Interviewer: The target is the T9SS type A sorting domain-containing protein from Pontibacter: MECYLAESVTGLPDAITLRAFPSPFDNYLQVQVTSNEEQGSVIVLYNAQGRIIRSQANTLKRGINTISLTELDLASGIYFLKVTTADQQQVLKLVSE

The starting antibody Fv, numbered sequentially along each chain, is: VH: EVQLLESGGGLVQPGGSLRLTCATSGFDFSDYSFSWVRQAPGKGLEWVSSYRGIGSPTYYADSVKGRFTISRDNSKSTLSLHMNSLRAEDSALYFCAKGRFPGIPGDPFDSWGQGTLVTVSS VL: DIQMTQSPSTLSASVGDRVTITCRASQSIFILLAWYQQKPGKAPKLLIYTASSLQSGVPSRFSGSGSGTEFTLTISSLQPDDFATYYCQHYLDIPLTFGQGTKVEIK

Predicted starting complex, target first:
């Protein structure tokens, strides 16, 4: 299941797409980012209150990129995964059990 | 085309209250986060509060927690800041600002109102 | 909380000069940094987002660079319209803090 927040102001085609597994998640989350070019990215996982749980920089290759977030051990609830590149941002709502 | 317009500022005594309103137009209000940013005379910019609009709690600078409440009305495309227990240090020009990207707090602000002046006179 | 420190606080320059303003974050903010321009009596205007991406409608003489904790805003050839105060701001986490500002004045 995918939830996208595209930048509507520019009308740019999606240069990245975002999926995450499992949903719901617990102590492990696999993030798949599909990119149409090689570029840098920042992944941030927030709790429902907007506080950072994890953050990391990654270099995306063209195609499918799989990035693992481990040792999460989070309270049950809603979380947000934000992926930011130079010109795009995608946000995915996630549930932890 | 994107417009934000603040109102509700004025002169108030310490301990008083004011309600600021930001009227918006030219975009889908429900898609974006909003913030209040203030600027004391001759000073820099200070973030005050943010509303991200996904049923999540709102966020406040430590200096205003417990005294200020941010809210929004999607049907009127307006953002509000209810300010209680005002102090001299709250005197500032208050801007309403729109996040560039929908979603979680921490967006850069791509559109700003002209500001509404709050003066807390002791 | 993440503190943002700008230098210099004030900068005197002439039309045509290359101007560089620096911003340091107290901890890594990756590329989640914005630059704003503010003229007296006006609202701030977004210049740069994600450290180096130019906002629509901003002249190409403005550029941003940096990542992690060190960032720069460069004006390649200063124009009369560029005399203003400039602010950096991070947007990694709350509170969303600004630098103290850099005033660019005519020499």
């Amino acid at each position: 299941m995918e939830c996208y927040l595209a930048e509507s102001v520019t009308g740019l085609p999606d240069a990245i797409t975002l999926r995450a597994f499992p949903s719901p998640f617990d102590n492990y989350l696999q993030v798949q980012v599909t990119s149409n070019e090689e570029q840098g990215s920042v992944i941030v996982l927030y709790n429902a209150q907007g506080r950072i749980i994890r953050s990391q920089a990654n270099t995306l290759k063209r195609g499918i990129n799989t990035i693992s977030l481990t040792e999460l051990d989070l309270a049950s609830g809603i979380y947000f995964l934000k992926v930011t590149t130079a010109d795009q941002q995608q946000v995915l709502k996630l549930v932890s059990e | 085309e994107v417009q934000l317009l603040e109102s509700g500022g004025g002169l108030v005594q310490p301990g008083g209250s004011l309600r600021l309103t930001c009227a918006t137009s030219g975009f889908d209000f429900s898609d974006y986060s909003f913030s209040w940013v203030r600027q004391a005379p001759g000073k820099g910019l200070e973030w005050v509060s943010s509303y991200r609009g996904i049923g999540s709690p709102t966020y406040y600078a430590d200096s205003v927690k417990g005294r200020f409440t941010i809210s929004r009305d999607n049907s009127k495309s307006t953002l509000s800041l209810h300010m209680n227990s005002l102090r001299a240090e709250d005197s500032a020009l208050y801007f309403c600002a729109k996040g560039r990207f929908p979603g979680i707090p921490g967006d850069p602000f791509d559109s700003w109102g002209q500001g509404t002046l709050v003066t807390v006179s002791s | 909380d993440i503190q943002m420190t700008q230098s210099p606080s004030t900068l005197s320059a002439s039309v045509g000069d290359r101007v560089t303003i620096t911003c340091r974050a107290s901890q890594s903010i990756f590329i989640l940094l914005a630059w704003y321009q503010q003229k007296p009596g006006k609202a701030p205007k977004l210049l740069i987002y994600t450290a180096s991406s130019l906002q629509s409608g901003v002249p190409s003489r403005f550029s941003g660079s940096g990542s992690g904790t060190e960032f720069t805003l460069t004006i390649s050839s200063l124009q009369p319209d560029d005399f203003a105060t400039y602010y950096c701001q991070h947007y990694l986490d709350i509170p969303l803090t600004f630098g103290q500002g850099t005033k660019v004045e005519i020499k």

All structures and effects here are computed predictions, with nothing measured experimentally.

The first candidate combines heavy-chain Y59W with light-chain F30E+I94V. Y59 hydrogen-bonds to the backbone of target Q49 and G50, F30 lies against target V42, S55, Q56 and A57, and I94 meets target R51. What happens?

Designer: Predicted affinity is far lower, so the starting design remains the current lead. W59 loses the bond to G50, E30 bonds to S55 but leaves Q56 and A57, and V94 only grazes R51. Lost packing may contribute, but no substitution can be blamed individually.

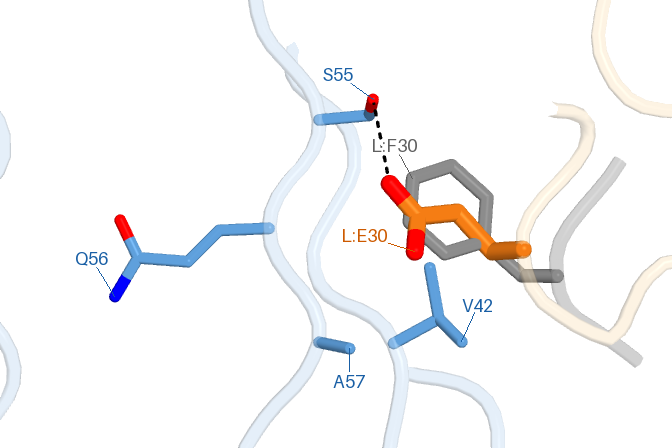
Light-chain F30E beside target V42, S55, Q56 and A57, with the old side chain gray, the new one orange and target residues blue. Each close-up shows one of several predicted models, with close polar atoms joined by dashes; the discussion ignores those that don't recur across predictions.

Interviewer: What about light-chain F30Y alone, on that same V42 and S55–A57 patch?

Designer: It is expected to enhance affinity and becomes the current lead. Tyrosine keeps the ring's packing and adds a hydrogen bond to S55, while light-chain Y49 gains contact with target D87. The patch seems to suit a ring with a polar tip.

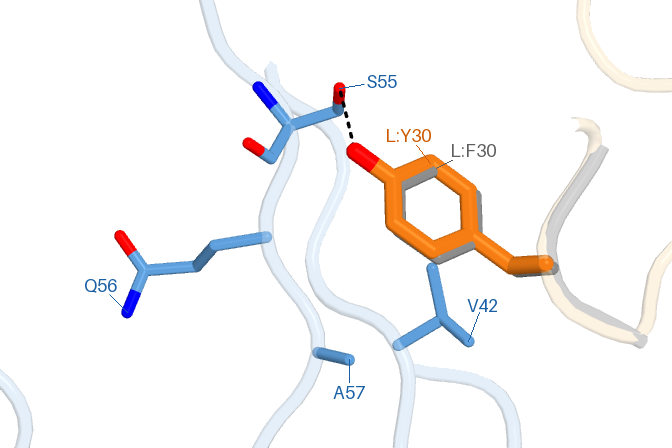
Light-chain F30Y with target V42, S55, Q56 and A57.

Interviewer: Heavy-chain G106, in CDR-H3, makes a backbone hydrogen bond to target K82. How does G106F fare?

Designer: Predicted affinity is about the same, so glycine stays. The bond survives and the ring reaches target Y46 and G50. However, heavy-chain I104 loses target F80, and light-chain I31 and Y49 lose target V42 and D87, which may cancel the gain.

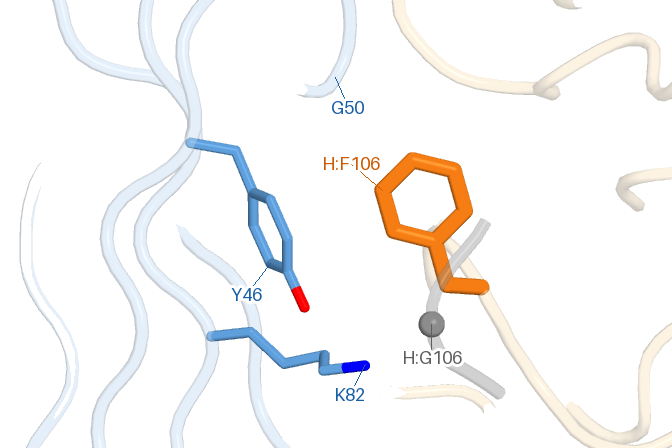
Heavy-chain G106F with target Y46, G50 and K82.

Interviewer: Take heavy-chain R52P+F101R with light-chain L32F. R52 bonds to the backbone of target A48, F101 touches target Q89, and L32 rests on target T84.

Designer: That candidate falls far behind in the prediction and is dropped. No reliable bound arrangement emerges, so contacts cannot explain it. Proline could distort CDR-H2, but the three effects cannot be separated.

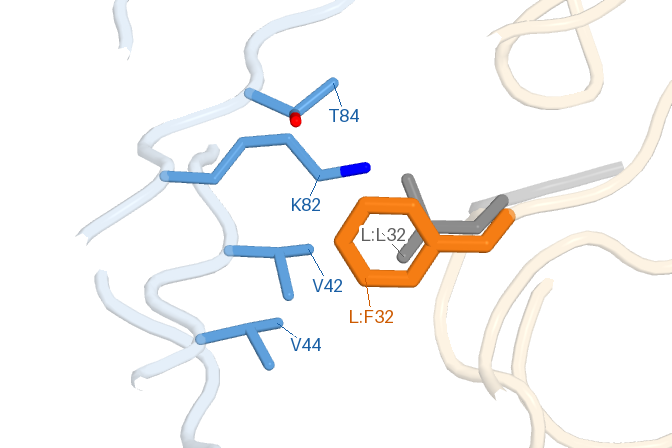
Light-chain L32F laid onto the earlier design's pose, with target V42, V44, K82 and T84.

Interviewer: Light-chain D93, in CDR-L3, sits against target I52. What does D93S do?

Designer: It leaves predicted affinity essentially unchanged and is not kept. Serine still meets I52, and heavy-chain F101 picks up target Q88. The negative charge appears unnecessary here.

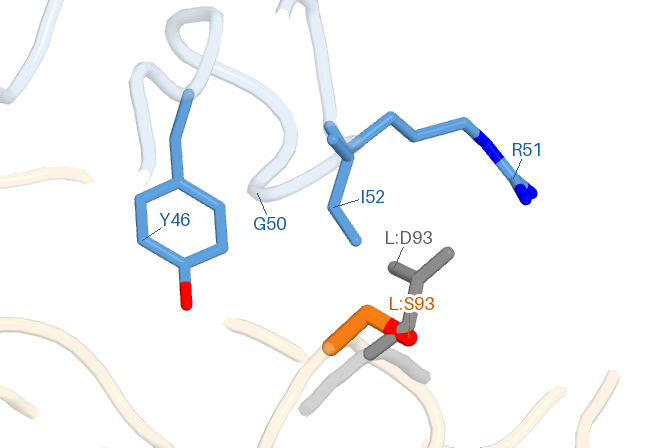
Light-chain D93S with target Y46, G50, R51 and I52.

Interviewer: Its neighbor, light-chain L92, also touches target I52, and its backbone bonds to target Y46. And L92Q?

Designer: It is predicted to impair binding severely, so leucine stays. The complex cannot be modelled with confidence, leaving no contacts to inspect. Plausibly, a polar amide is a poor partner for the hydrophobic I52.

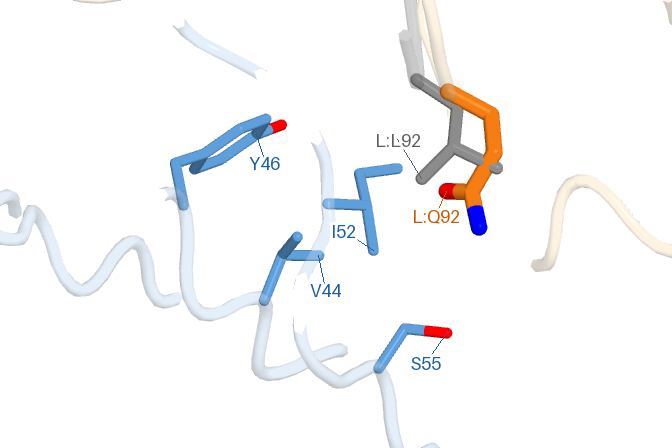
Light-chain L92Q with target V44, Y46, I52 and S55.

Interviewer: Consider heavy-chain G55E+P57F with light-chain I94L. In the current lead, G55 has no stable contact, P57 touches target A48 and Q49, and I94 brushes target Q49 and G50.

Designer: This candidate comes out ahead in the prediction, and all three substitutions carry forward. E55 reaches target F80 and K93, F57 covers target A48, I78 and F80, and L94 remains marginal. Extending CDR-H2 over the hydrophobic I78 and F80 is a likely reason, though no substitution is isolated.

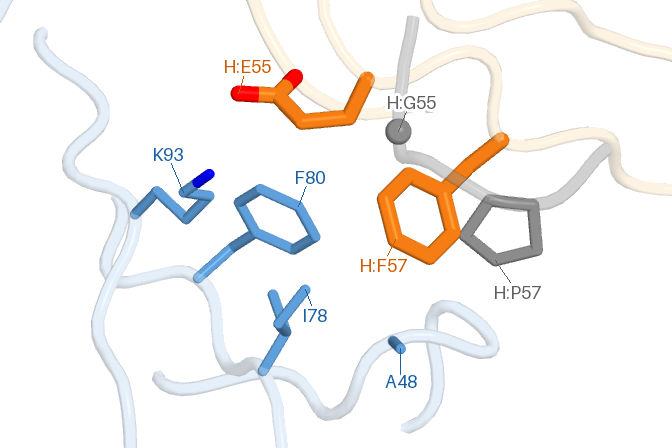
Heavy-chain P57F+G55E with target A48, I78, F80 and K93, the old binder laid onto the new pose.

Interviewer: Light-chain L94 only skims target Q49 and G50. How does L94H compare?

Designer: Predicted affinity is lower, and leucine is retained. Histidine finds no lasting contact, and light-chain Y49 loses a hydrogen bond to target D87. Such faint local contacts do not really explain the decline.

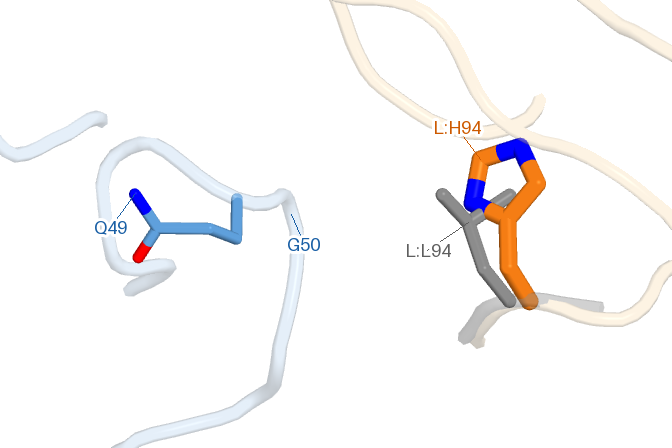
Light-chain L94H with target Q49 and G50.

Interviewer: What if light-chain L32F is made alone, replacing the CDR-L1 leucine on target T84?

Designer: It is expected to reduce affinity, so it is set aside. The ring keeps T84 and adds target V42, V44 and K82, but light-chain Y30 loses target Q56 and the Y49 bond to D87 disappears. The extra bulk may displace its neighbors, so touching more need not help.

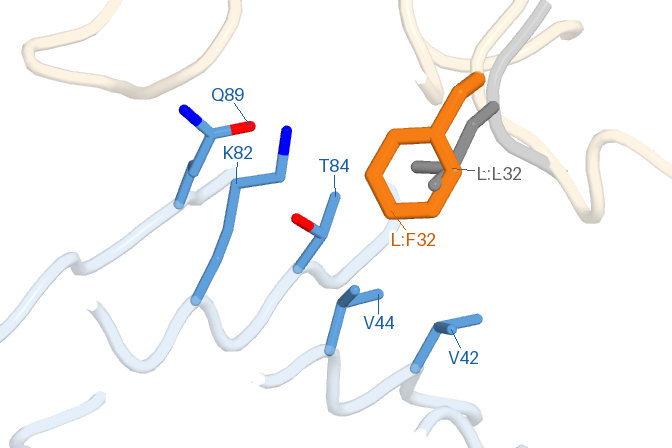
Light-chain L32F with target V42, V44, K82, T84 and Q89.

Interviewer: Heavy-chain F101, in CDR-H3, now lies along target D87, Q88 and Q89. What comes of F101Y?

Designer: The prediction is about level, and the current lead stands. Tyrosine retains only Q89, and light-chain Y49 again loses its bond to D87. The hydroxyl finds no evident partner.

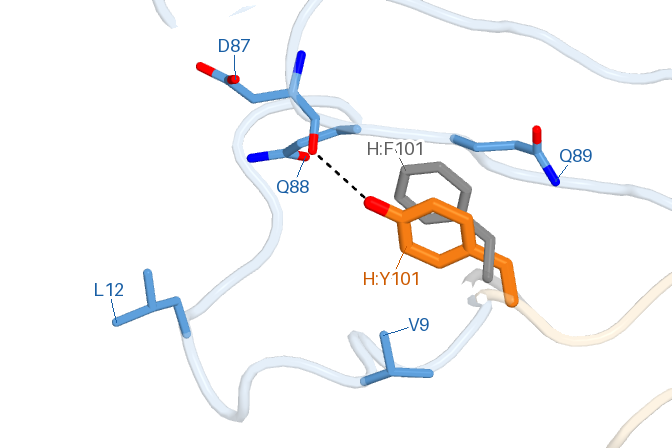
Heavy-chain F101Y with target V9, L12 and D87–Q89.

Interviewer: And heavy-chain F101L, in place of that ring along D87–Q89?

Designer: Again, predicted affinity hardly moves, and phenylalanine stays. Leucine merely brushes Q89, and the same Y49 bond goes. This suggests the ring contributes less than its contacts imply.

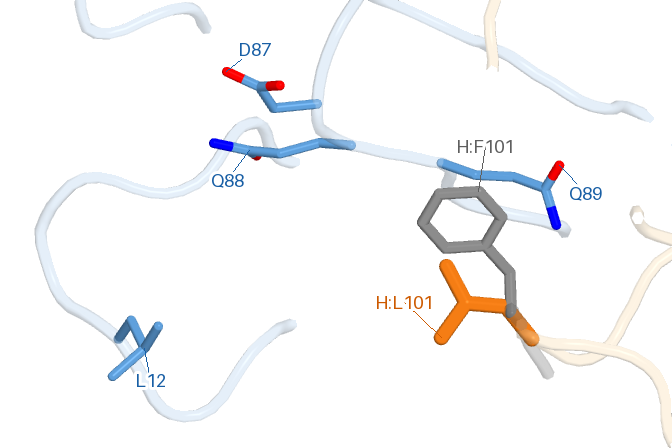
Heavy-chain F101L with target L12 and D87–Q89.

Interviewer: Another candidate joins heavy-chain P102I to light-chain T50D+Y91W. P102 touches target T10, T50 packs against target A86 and bonds to its backbone, and Y91 grazes target Y46 and K82.

Designer: It comes out behind in the prediction and is discarded. I102 and W91 make only glancing contacts, and D50 loses the bond to A86. Heavy-chain I104 gains a backbone bond to target K82, but heavy-chain D107 and light-chain Y49 lose their bonds to target Q89 and D87. Aspartate near the acidic D87 may be unfavorable, though its share is unknown.

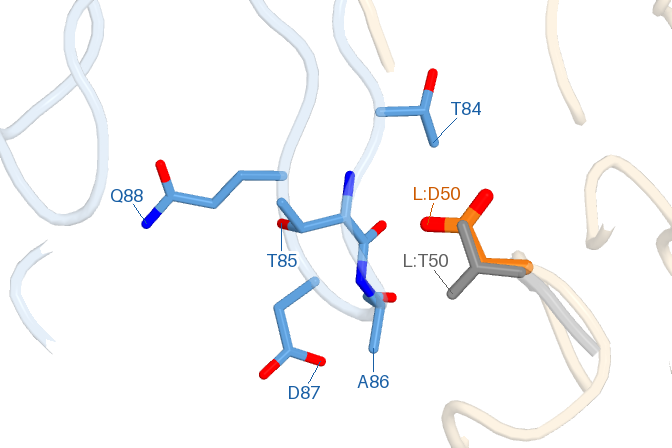
Light-chain T50D with target T84, T85, A86, D87 and Q88.

Interviewer: Heavy-chain R52, in CDR-H2, now rests on target F80. What does R52S bring?

Designer: It is predicted to improve binding and joins the current lead. Serine itself makes no steady contact, but heavy-chain I54 settles onto target F80 and V91, and E55 forms a salt bridge with target K93, although heavy-chain D107 loses its bond to Q89. Removing the long, positive arginine probably lets its neighbors fit better.

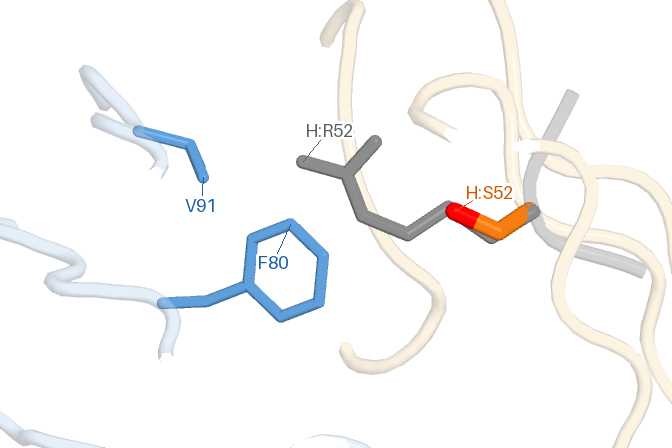
Heavy-chain R52S with target F80 and V91.

Interviewer: Heavy-chain D107 is left just grazing target Q89. What about D107G?

Designer: Predicted affinity drops, so aspartate stays. Glycine has no stable contact. Heavy-chain E55 and I104 lose target F80 and V91, and G106 loses its bond to K82, despite new contacts from heavy-chain P105 and light-chain L94. D107 may help hold CDR-H3 in a shape that flexible glycine loosens.

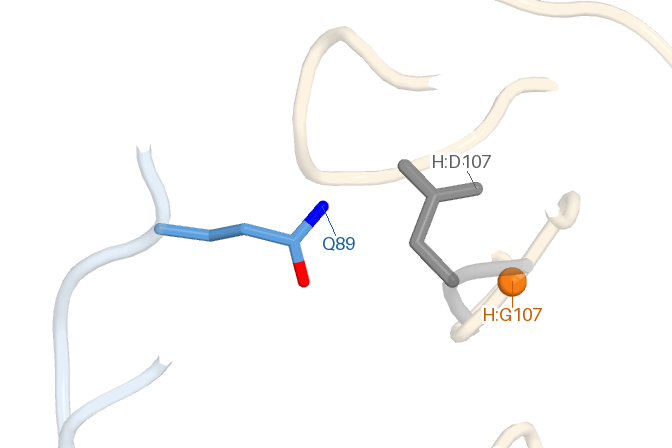
Heavy-chain D107G with target Q89.

Interviewer: Now heavy-chain I54F+Y59F with light-chain Y30I. I54 covers target F80 and V91, Y59 touches target Q49 and bonds to the A48 backbone, and Y30 spans target V42 and S55–A57, bonding to S55.

Designer: This is expected to reduce affinity sharply and is not adopted. F54 keeps F80 and V91, but F59 loses the hydrogen bond and I30 holds only V42. New light-chain contacts at I31, L92 and D93 seem not to compensate. Losing both tyrosines is a plausible cause, though neither loss is isolated.

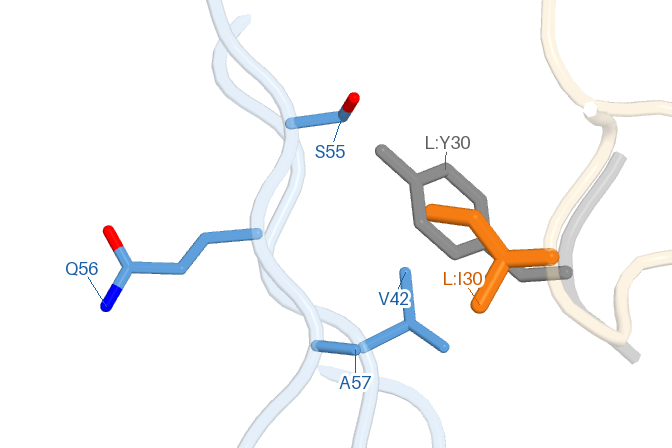
Light-chain Y30I with target V42, S55, Q56 and A57.

Interviewer: Back at light-chain L92, which touches target I52 and bonds to Y46 through its backbone, how does L92F do?

Designer: It comes out roughly even in the prediction, so leucine remains. Phenylalanine preserves both interactions and also reaches target V44 and S55. Alongside L92Q, this suggests hydrophobic character matters more here than added size.

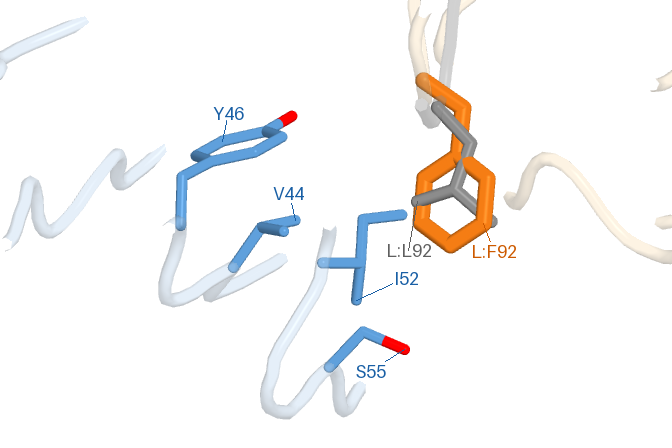
Light-chain L92F with target V44, Y46, I52 and S55.

Interviewer: Light-chain Y49, in the framework, packs against target D87 and hydrogen-bonds to it. What happens with Y49D?

Designer: Predicted affinity stays much the same, and the substitution is not kept. Aspartate makes no lasting contact, and light-chain S53 loses its bond to target A86, while heavy-chain E55 gains target I78 and light-chain L32 gains target V42. The Y49 bond looks dispensable, so it probably does not explain the earlier declines by itself.

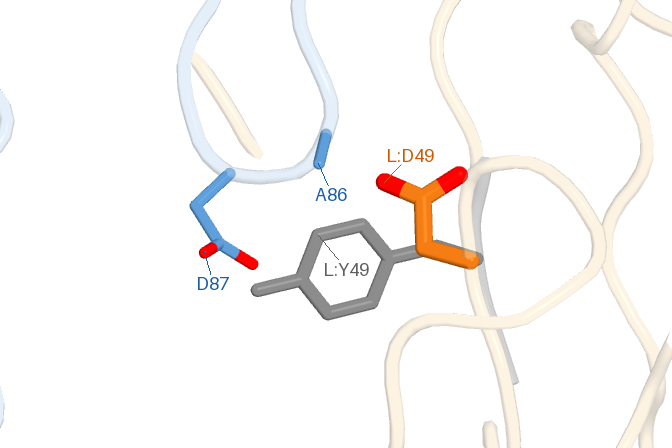
Light-chain Y49D with target A86 and D87.

Interviewer: Which design is best overall?

Designer: The one with heavy-chain R52S+G55E+P57F and light-chain F30Y+I94L. It comes out far ahead of the start in the prediction, with a confidently modelled interface. Its sequence is: VH: EVQLLESGGGLVQPGGSLRLTCATSGFDFSDYSFSWVRQAPGKGLEWVSSYSGIESFTYYADSVKGRFTISRDNSKSTLSLHMNSLRAEDSALYFCAKGRFPGIPGDPFDSWGQGTLVTVSS VL: DIQMTQSPSTLSASVGDRVTITCRASQSIYILLAWYQQKPGKAPKLLIYTASSLQSGVPSRFSGSGSGTEFTLTISSLQPDDFATYYCQHYLDLPLTFGQGTKVEIK

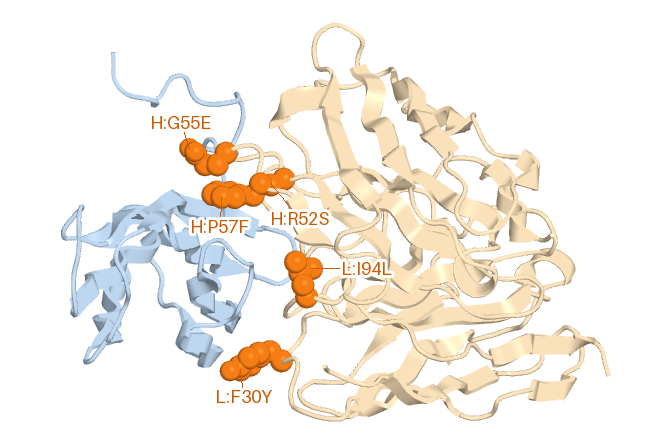
The final complex, target pale blue and binder pale orange, with side chains that differ from the start as orange spheres.

Interviewer: What does this target want from a binder?

Designer: The predictions favor hydrophobic cover over target I78, F80 and V91, supplied by heavy-chain I54, F57 and I104. They also favor a small residue at heavy-chain 52, apparently making room for I54 and letting the acidic E55 pair with target K93.

On the light chain, they favor tyrosine at 30, lying across target V42 and S55–A57 and bonding to S55. Position 92 suits leucine or phenylalanine against target I52, and leucine is preferred over phenylalanine at 32 and over histidine at 94.

Hydrogen bonds from heavy-chain Y59 and light-chain T50 to the target backbone look worth keeping, though those residues change only in combinations. Heavy-chain 101 and 106 and light-chain 49 and 93 tolerate the single substitutions tried, without predicted gain.

The predictions argue against glutamine at light-chain 92, glycine at heavy-chain 107 and, more tentatively, losing the ring at light-chain 30 or adding bulk that costs neighboring residues their contacts.